The target is the NifU N-terminal domain-containing protein of the NIF FeS cluster assembly system from Rhodospirillales.

Target sequence: MIDNIYNKDVIRLAANISGLEQIDNACSRISLRSPLCGSSIEVAIVVKDTIITGYSQKITACALGQASASIMANAVKGKSRNNIITVRDQVKVMLNSGVINFEPDWIQLACLLPAREAKARHGAILLPFDAVLKAFGECENN

Starting sequence of the binder, a 73-residue minibinder: NKEIIKLFFRLYEEQEKKGNILVGDFFLLAYIIFKLIDAGDPDDRETIENLAKILKRLFIQNRDKIIEVLKQQ

Predicted complex (target, then binder):
């Protein structure tokens, strides 16, 4: 069971996380903590013409959260707020029902399907998405 | 060696039952790292090194709780 949840793809994504360089021109910098497990992320974004053009992150989480943040960092540039809302909802559907329906840029998220059984870690998996959406909202209000 | 791997998994399960999620995640990651070390695949070297950095962050942020658990062993 646990080796299926922490599979080869999850481990490799967690080990090869990107987006760790700090950026100074962010329009928003957001820190969030998952209330159930205590995982945390800080996200900084740059938005131009409603599109994310810069991304930086610092995450403290289990390997599942690290893998999720790795996928976000790989795919986030070029995305609108609605793109992020859509993929976040698709992650929720996968974790709640097992249905996989990701666009190609996000297909690596499917490796997290076995984490349906790790309900205490669902917050860590969603944390990068929640943080980006909150950060996007702050950029739009400025 | 294999005894250390079994210890880390047991500690993970104990902390999971108590609801100590991040402390459990530390021991689970230690379990994963030591299983990779035990397998001895040279292609895993960089993966092990990077996972160890994550393990260090989890330790630093949960130091007192982890040390207390280890003292009971």
């Amino acid at each position: 069971m646990i080796d299926n949840i922490y599979n080869k793809d999850v481990i490799r994504l967690a080990a090869n996380i990107s987006g760790l360089e700090q950026i100074d021109n962010a329009c928003s910098r957001i820190s969030l903590r998952s209330p159930l497990c205590g995982s945390s992320i800080e996200v900084a974004i740059v938005v131009k013409d409603t599109i994310i053009t810069g991304y930086s992150q610092k995450i403290t989480a289990c390997a599942l959260g690290q893998a999720s943040a790795s996928i976000m960092a790989n795919a986030v540039k070029g995305k609108s707020r609605n793109n992020i809302i859509t993929v976040r909802d698709q992650v929720k559907v996968m974790l709640n029902s097992g249905v996989i329906n990701f666009e190609p840029d996000w297909i690596q998220l499917a490796c997290l399907l076995p984490a349906r059984e790790a309900k205490a870690r669902h917050g860590a998996i969603l944390l990068p998405f929640d943080a980006v959406l909150k950060a996007f909202g702050e950029c739009e209000n400025n | 060696n294999k005894e250390i791997i079994k210890l880390f998994f047991r500690l993970y399960e104990e902390q999971e039952k108590k609801g100590n999620i991040l402390v459990g995640d530390f021991f689970l990651l230690a379990y994963i790292i030591f299983k990779l070390i035990d397998a001895g695949d040279p292609d895993d070297r960089e993966t092990i090194e990077n996972l160890a950095k994550i393990l260090k962050r989890l330790f630093i942020q949960n130091r007192d709780k982890i040390i207390e658990v280890l003292k009971q062993q």

The structures and effects described here are likely but unverified: all are computed by a structural model, and none has been measured.

Asn1Met — predicted call against the starting sequence, the first parent: no difference. Binder residue 1 lies in the loop before helix 1. Neither the polar asparagine nor the larger, nonpolar methionine makes a steady contact with the target, which probably explains why the exchange is neutral. The substitution is not carried forward.

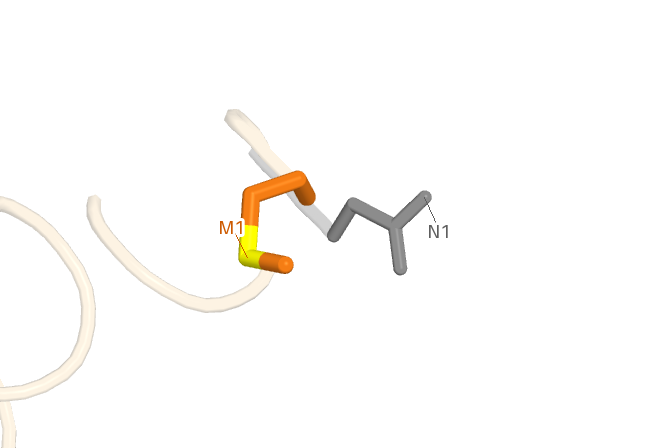
Close-up of Asn1Met, old side chain gray and new one orange; no residue of the target, which is colored blue, is near enough to be drawn. Here and below, any dashes link polar atoms that lie close in one sampled model; the text follows the consensus of the predictions, so the two can differ.

The next mutant pairs Phe9Ile in helix 1 with Ile21Asp in helix 2. Affinity of the binder for the target following this pair, with the parent sequence as reference, is predicted to decrease greatly. In the parent, Phe9 rests against target Ile2, and Ile21 against target Cys37 and Ala120. The mutant's complex is not modelled reliably enough to read new contacts. A plausible reason for the loss is that aspartate puts a charge where a nonpolar side chain had nonpolar neighbors, but the pair does not separate the two effects. The parent stays as it was.

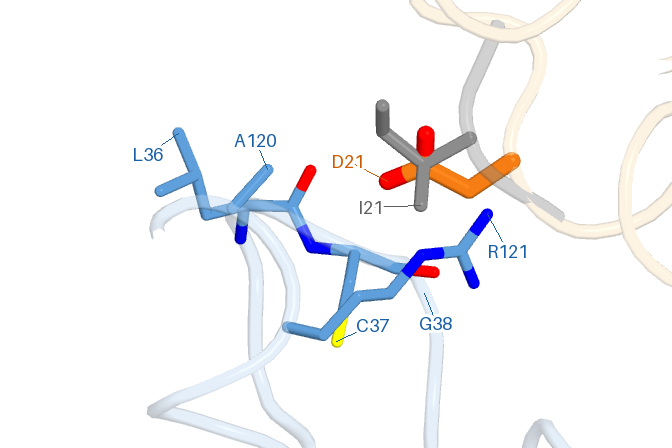
Close-up of Ile21Asp, with target residues Leu36, Cys37, Gly38, Ala120 and Arg121.

With Tyr12Glu installed in helix 1, the binder is predicted to prove a far inferior binder to the parent sequence. Tyr12 lies against target Ile2. Glu12 gives up that contact and forms a salt bridge with target Arg121 instead, while binder Leu22 gains contacts with target Ala61 and Cys62. Elsewhere, the salt bridge between binder Lys35 and target Asp3 disappears. The likely lesson is that a new charge pair does not replace an aromatic side chain set against a nonpolar one. Tyr12 is retained.

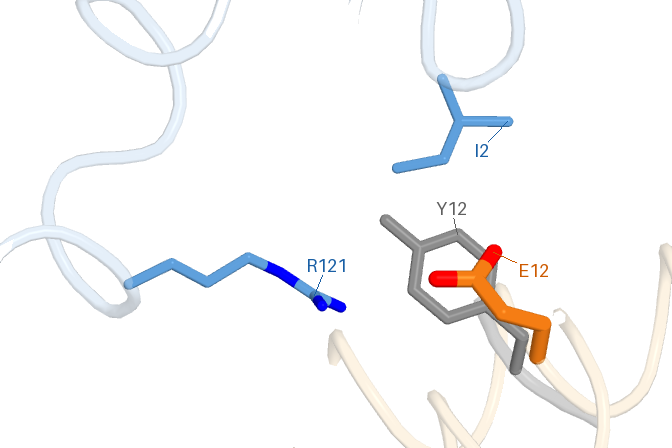
Close-up of Tyr12Glu, with target residues Ile2 and Arg121.

Introduce Glu16Met in helix 1 and what you get is a large predicted decline in binding relative to the parent sequence. Glu16 forms a salt bridge with target Arg121. Met16 still touches that arginine, but only through nonpolar contact. Binder Ile21 also loses target Ala120, and binder Ile54 loses target Ala14. The loss is probably one of charge: methionine offers arginine contact without a partner for its positive charge. Glu16 remains.

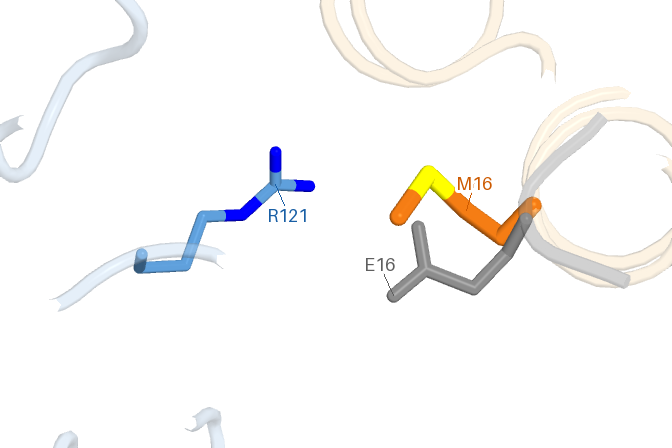
Close-up of Glu16Met, with target residue Arg121.

Curator note — with Ile21Thr in helix 2 and Leu51Phe in helix 3 both in place, the binder plausibly binds the target much worse than the parent sequence does. Ile21 contacts target Cys37 and Ala120, and Leu51 contacts target Ala15. The model does not settle on a dependable complex for this mutant, so the replacement contacts are unknown. Threonine is smaller and more polar than isoleucine, and phenylalanine is bulkier than leucine; either change could disturb the fit, and the pair cannot say which does. Neither is kept.

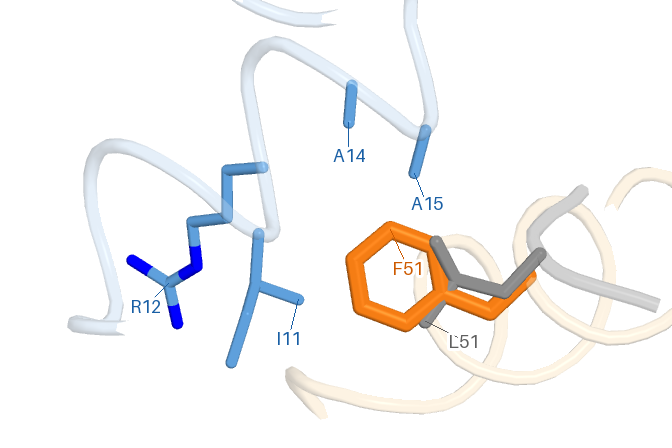
Close-up of Leu51Phe, with target residues Ile11, Arg12, Ala14 and Ala15.

Gly24Ala — predicted call against the parent sequence: better. Residue 24 sits in helix 2. Glycine there has no steady contact with the target, whereas alanine just grazes target Arg121, and its neighbor Ile21 now also reaches that arginine. The gain may come from the small amount of nonpolar surface that the methyl group adds. The substitution is carried forward, and the sequence containing Ala24 becomes the parent.

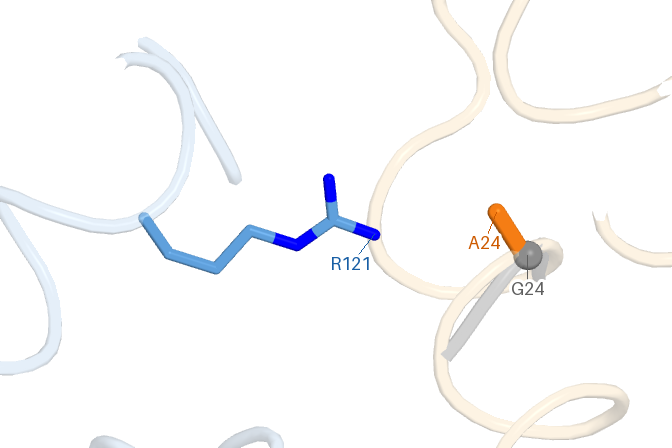
Close-up of Gly24Ala, with target residue Arg121.

Affinity of the binder for the target following Tyr31Ser, with the Ala24 parent sequence as reference, is predicted to increase. Tyr31, in helix 2, only brushes target Ile2 and Asp3, and Ser31 has no steady contact at all. The whole binder shifts on the target. Leu22 exchanges target Gly38 for Ala61 and Cys62, and Asp25 gains a hydrogen bond to target Tyr6, while Phe9 loses firm contact with target Ile2 and Ile32 loses Tyr6. Removing a bulky ring may be what permits the new placement. Ser31 is carried forward and joins Ala24 in the parent.

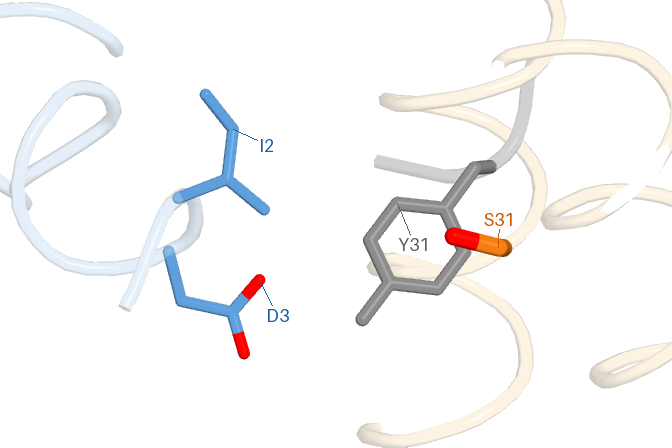
Close-up of Tyr31Ser, with target residues Ile2 and Asp3.

With Glu16Asp in helix 1 and Leu51Val in helix 3 installed together, the binder is predicted to prove an equivalent binder to the parent sequence. Asp16 keeps the salt bridge with target Arg121, and Val51 keeps the contact with target Ile11. Two contacts elsewhere vanish, binder Leu29 with target Tyr6 and binder Lys35 with target Asp3, without a predicted net cost. The likely reason is that each replacement preserves the character of the original, acidic at 16 and nonpolar at 51. The parent is unchanged.

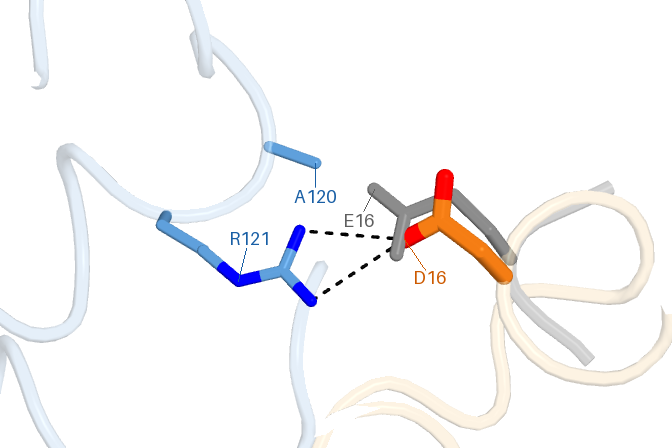
Close-up of Glu16Asp, with target residues Ala120 and Arg121.

Introduce Ile54Tyr in helix 3 and what you get is a predicted decline in binding relative to the parent sequence. Ile54 nestles against target Ile11, Ala14 and Ala15. Tyr54 turns to another patch: its side chain hydrogen-bonds to the backbone of target Ala61, Cys62 and Ala63 and touches Ala63 and Gln66. Binder Phe9 regains target Ile2, but Thr47 loses target Ile11, Leu29 loses Tyr6 and the Lys35 salt bridge with Asp3 is gone. The new hydrogen bonds apparently do not repay the lost nonpolar contacts. Ile54 stays.

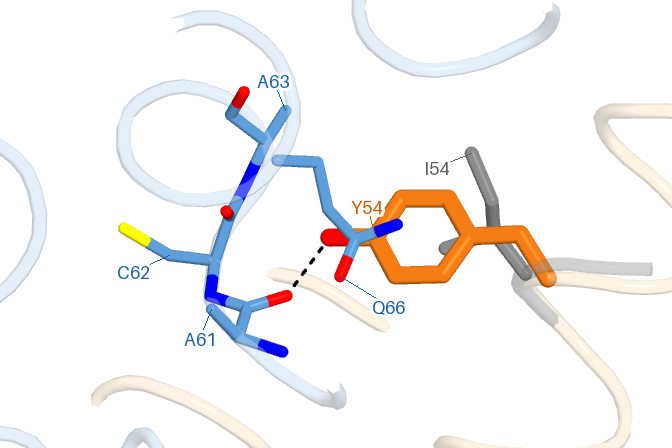
Close-up of Ile54Tyr, with target residues Ala61, Cys62, Ala63 and Gln66.

Curator note — with Asp44Thr and Asn50Phe in place, both in helix 3, the binder plausibly binds the target the same as the parent sequence does. Asp44 only grazes target Lys8, and Thr44 has no steady contact. Asn50 touches target Ile11 and Ala15; Phe50 keeps both and adds Arg12. The extra contact brings no predicted gain, perhaps because the larger ring merely extends a contact that asparagine already makes. Neither substitution is adopted.

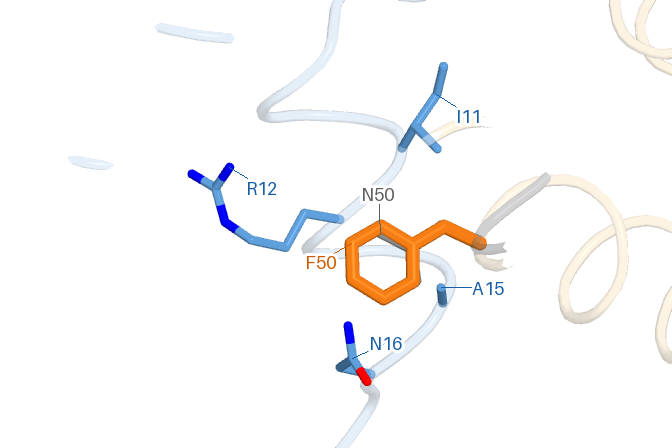
Close-up of Asn50Phe, with target residues Ile11, Arg12, Ala15 and Asn16.

Ala24Asn with Asp25Lys, neighbors in helix 2 — predicted call against the parent sequence: much worse. Ala24 merely grazes target Arg121, but Asp25 is busy: it forms a salt bridge with Arg121, hydrogen-bonds to target Tyr6 and to the backbone of Ala63, and touches Cys62. The mutant's complex is not reliably modelled. Lysine would place a positive charge near the positive Arg121, a likely source of trouble, although the share due to Asn24 remains unknown. Both original residues stay.

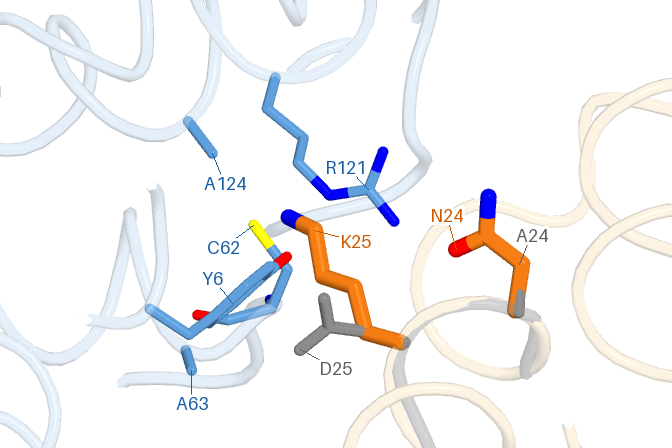
Close-up of Ala24Asn and Asp25Lys, with target residues Tyr6, Cys62, Ala63, Arg121 and Ala124.

Affinity of the binder for the target following Ile21Thr in helix 2 and Asn50Ser in helix 3, with the parent sequence as reference, is predicted to decrease. Thr21 keeps target Cys37 and Arg121 but loses Ala120. Ser50 keeps target Ile11 but loses Ala15. The Lys35 salt bridge with target Asp3 also disappears. Both new side chains are smaller, so reduced contact is a reasonable explanation, though the two contributions cannot be divided. The parent is unchanged.

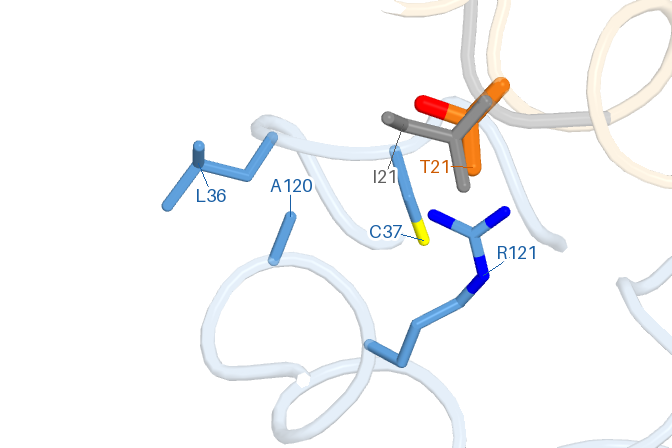
Close-up of Ile21Thr, with target residues Leu36, Cys37, Ala120 and Arg121.

With Ile33Lys installed in helix 2, the binder is predicted to prove an equivalent binder to the parent sequence. Neither isoleucine nor lysine at this position has a steady contact with the target, so even a change from nonpolar to charged probably matters little to the interface. The salt bridge between binder Lys35 and target Asp3 is lost, again without a predicted net cost. Ile33 remains in the parent.

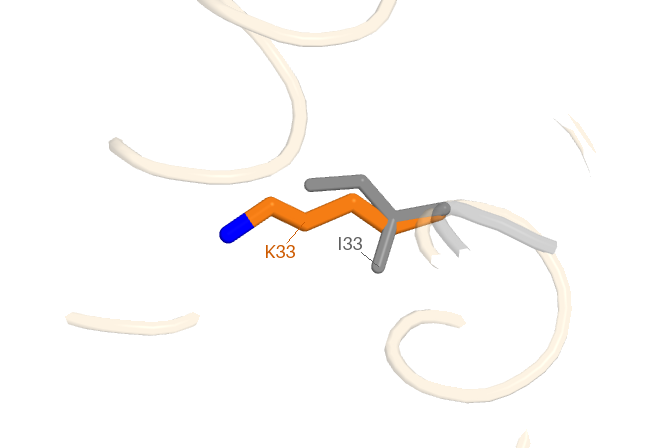
Close-up of Ile33Lys; no target residue is near enough to be drawn.

Introduce Leu22Tyr in helix 2 and Gln61Thr in helix 3 and what you get is a large predicted decline in binding relative to the parent sequence. Leu22 touches target Ala61 and Cys62. Tyr22 gives up Cys62 but touches Gly38, Ser39, Thr60 and Ala61, and its side chain hydrogen-bonds to the backbone of Gly38, Ser39 and Thr60. Thr61 keeps target Thr60 but loses the side-chain hydrogen bond to the backbone of Ile59. On balance the mutant gains contacts, so they do not explain the size of the loss. Neither substitution is kept.

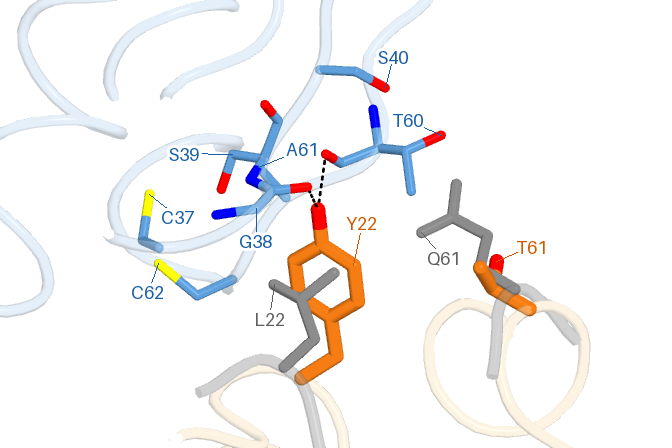
Close-up of Leu22Tyr and Gln61Thr, with target residues Cys37 to Ser40 and Thr60 to Cys62.

Curator note — with Ala24Asp in place in helix 2, the binder plausibly binds the target much worse than the parent sequence does. Ala24 grazes target Arg121, and simple charge attraction would seem to favor aspartate there. The complex is not modelled dependably, however, so no contact shows what goes wrong. The position may simply suit a small, uncharged side chain. Ala24 stays.

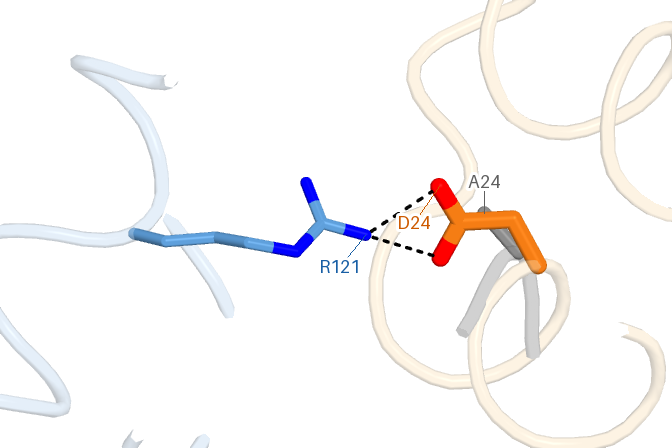
Close-up of Ala24Asp, with target residue Arg121.

Phe9Ile in helix 1 — predicted call against the parent sequence: much worse. Phe9 now only grazes target Ile2, and Ile9 does not reach it steadily. Binder Asp25 and Leu29 lose their packing against target Tyr6, and Thr47 loses Ile11, although Leu22, Asn50 and Leu51 each gain a contact. Isoleucine is smaller and lacks the aromatic ring, which may matter here, but so slight an original contact does not account for so large a loss. Phe9 is retained.

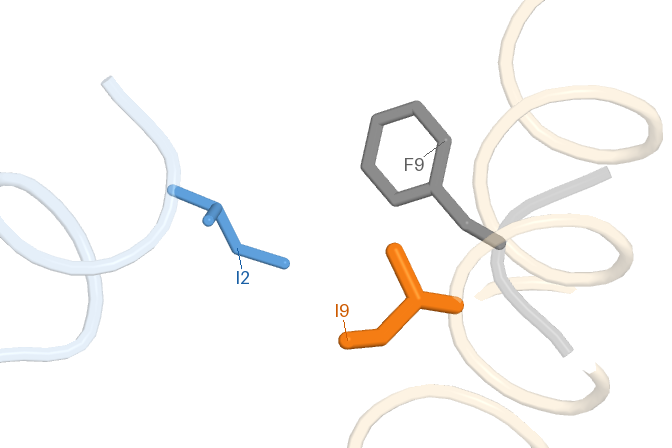
Close-up of Phe9Ile, with target residue Ile2.

Affinity of the binder for the target following Lys6Ala in helix 1 and Ile33Ala in helix 2, with the parent sequence as reference, is predicted to increase. None of the four side chains involved, old or new, steadily contacts the target. The one recorded gain is elsewhere: binder Ile32 touches target Tyr6. That contact may contribute, but the interface gives no clear reason for the improvement, nor can it be assigned to either substitution. Both are carried forward.

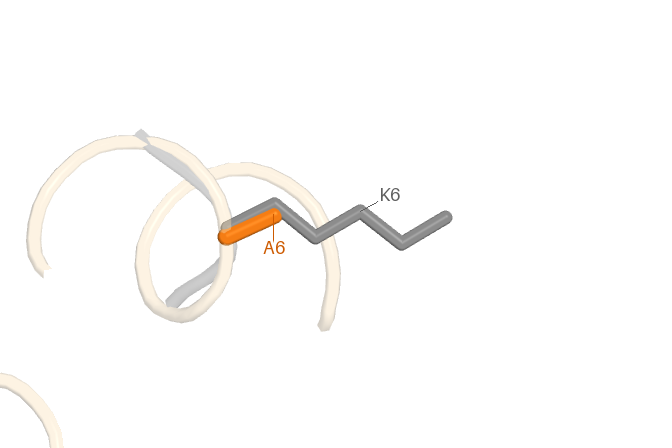
Close-up of Lys6Ala; no target residue is near enough to be drawn.

The best design overall therefore carries Lys6Ala, Gly24Ala, Tyr31Ser and Ile33Ala, and is predicted to bind far better than the starting sequence.

Final sequence: NKEIIALFFRLYEEQEKKGNILVADFFLLASIAFKLIDAGDPDDRETIENLAKILKRLFIQNRDKIIEVLKQQ

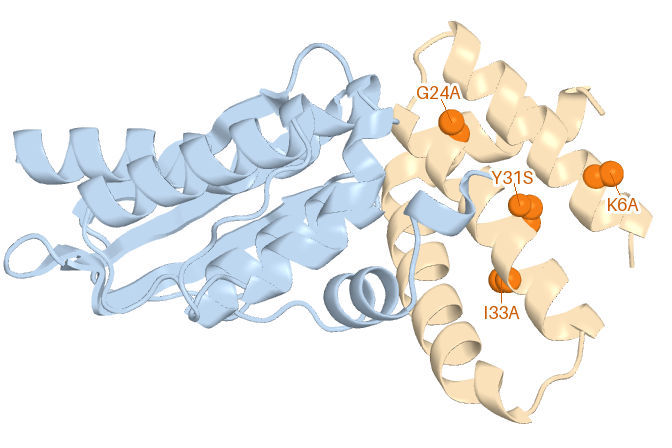
The whole final complex, target pale blue and binder pale orange, with the side chains that differ from the start shown as orange spheres.

The predictions favor a binder that meets this target with nonpolar side chains and a few well-placed acids. Near target Arg121, position 16 wants an acid: methionine fails, while aspartate is tolerated alongside Leu51Val. Asp25 engages Arg121, Tyr6 and Ala63 together, and is best kept acidic, though lysine was tried only beside Asn24. Position 24 favors alanine over glycine and disfavors aspartate.

In helix 1, Tyr12 and Phe9 are best left aromatic; glutamate at 12 and isoleucine at 9 are each costly alone. In helix 2, Ile21 and Leu22 appear to suit nonpolar side chains against Cys37, Ala120, Ala61 and Cys62, but their replacements always came with a second change. In helix 3, Ile54 should stay nonpolar against Ile11, Ala14 and Ala15, since tyrosine is worse despite its hydrogen bonds. Leu51 probably accepts valine; phenylalanine there is doubtful.

Positions without steady contact, such as 1 and 33, are more forgiving, and serine serves better than tyrosine at 31. What to avoid is trading a fitted nonpolar contact for a new polar one, or counting contacts as if each were a gain.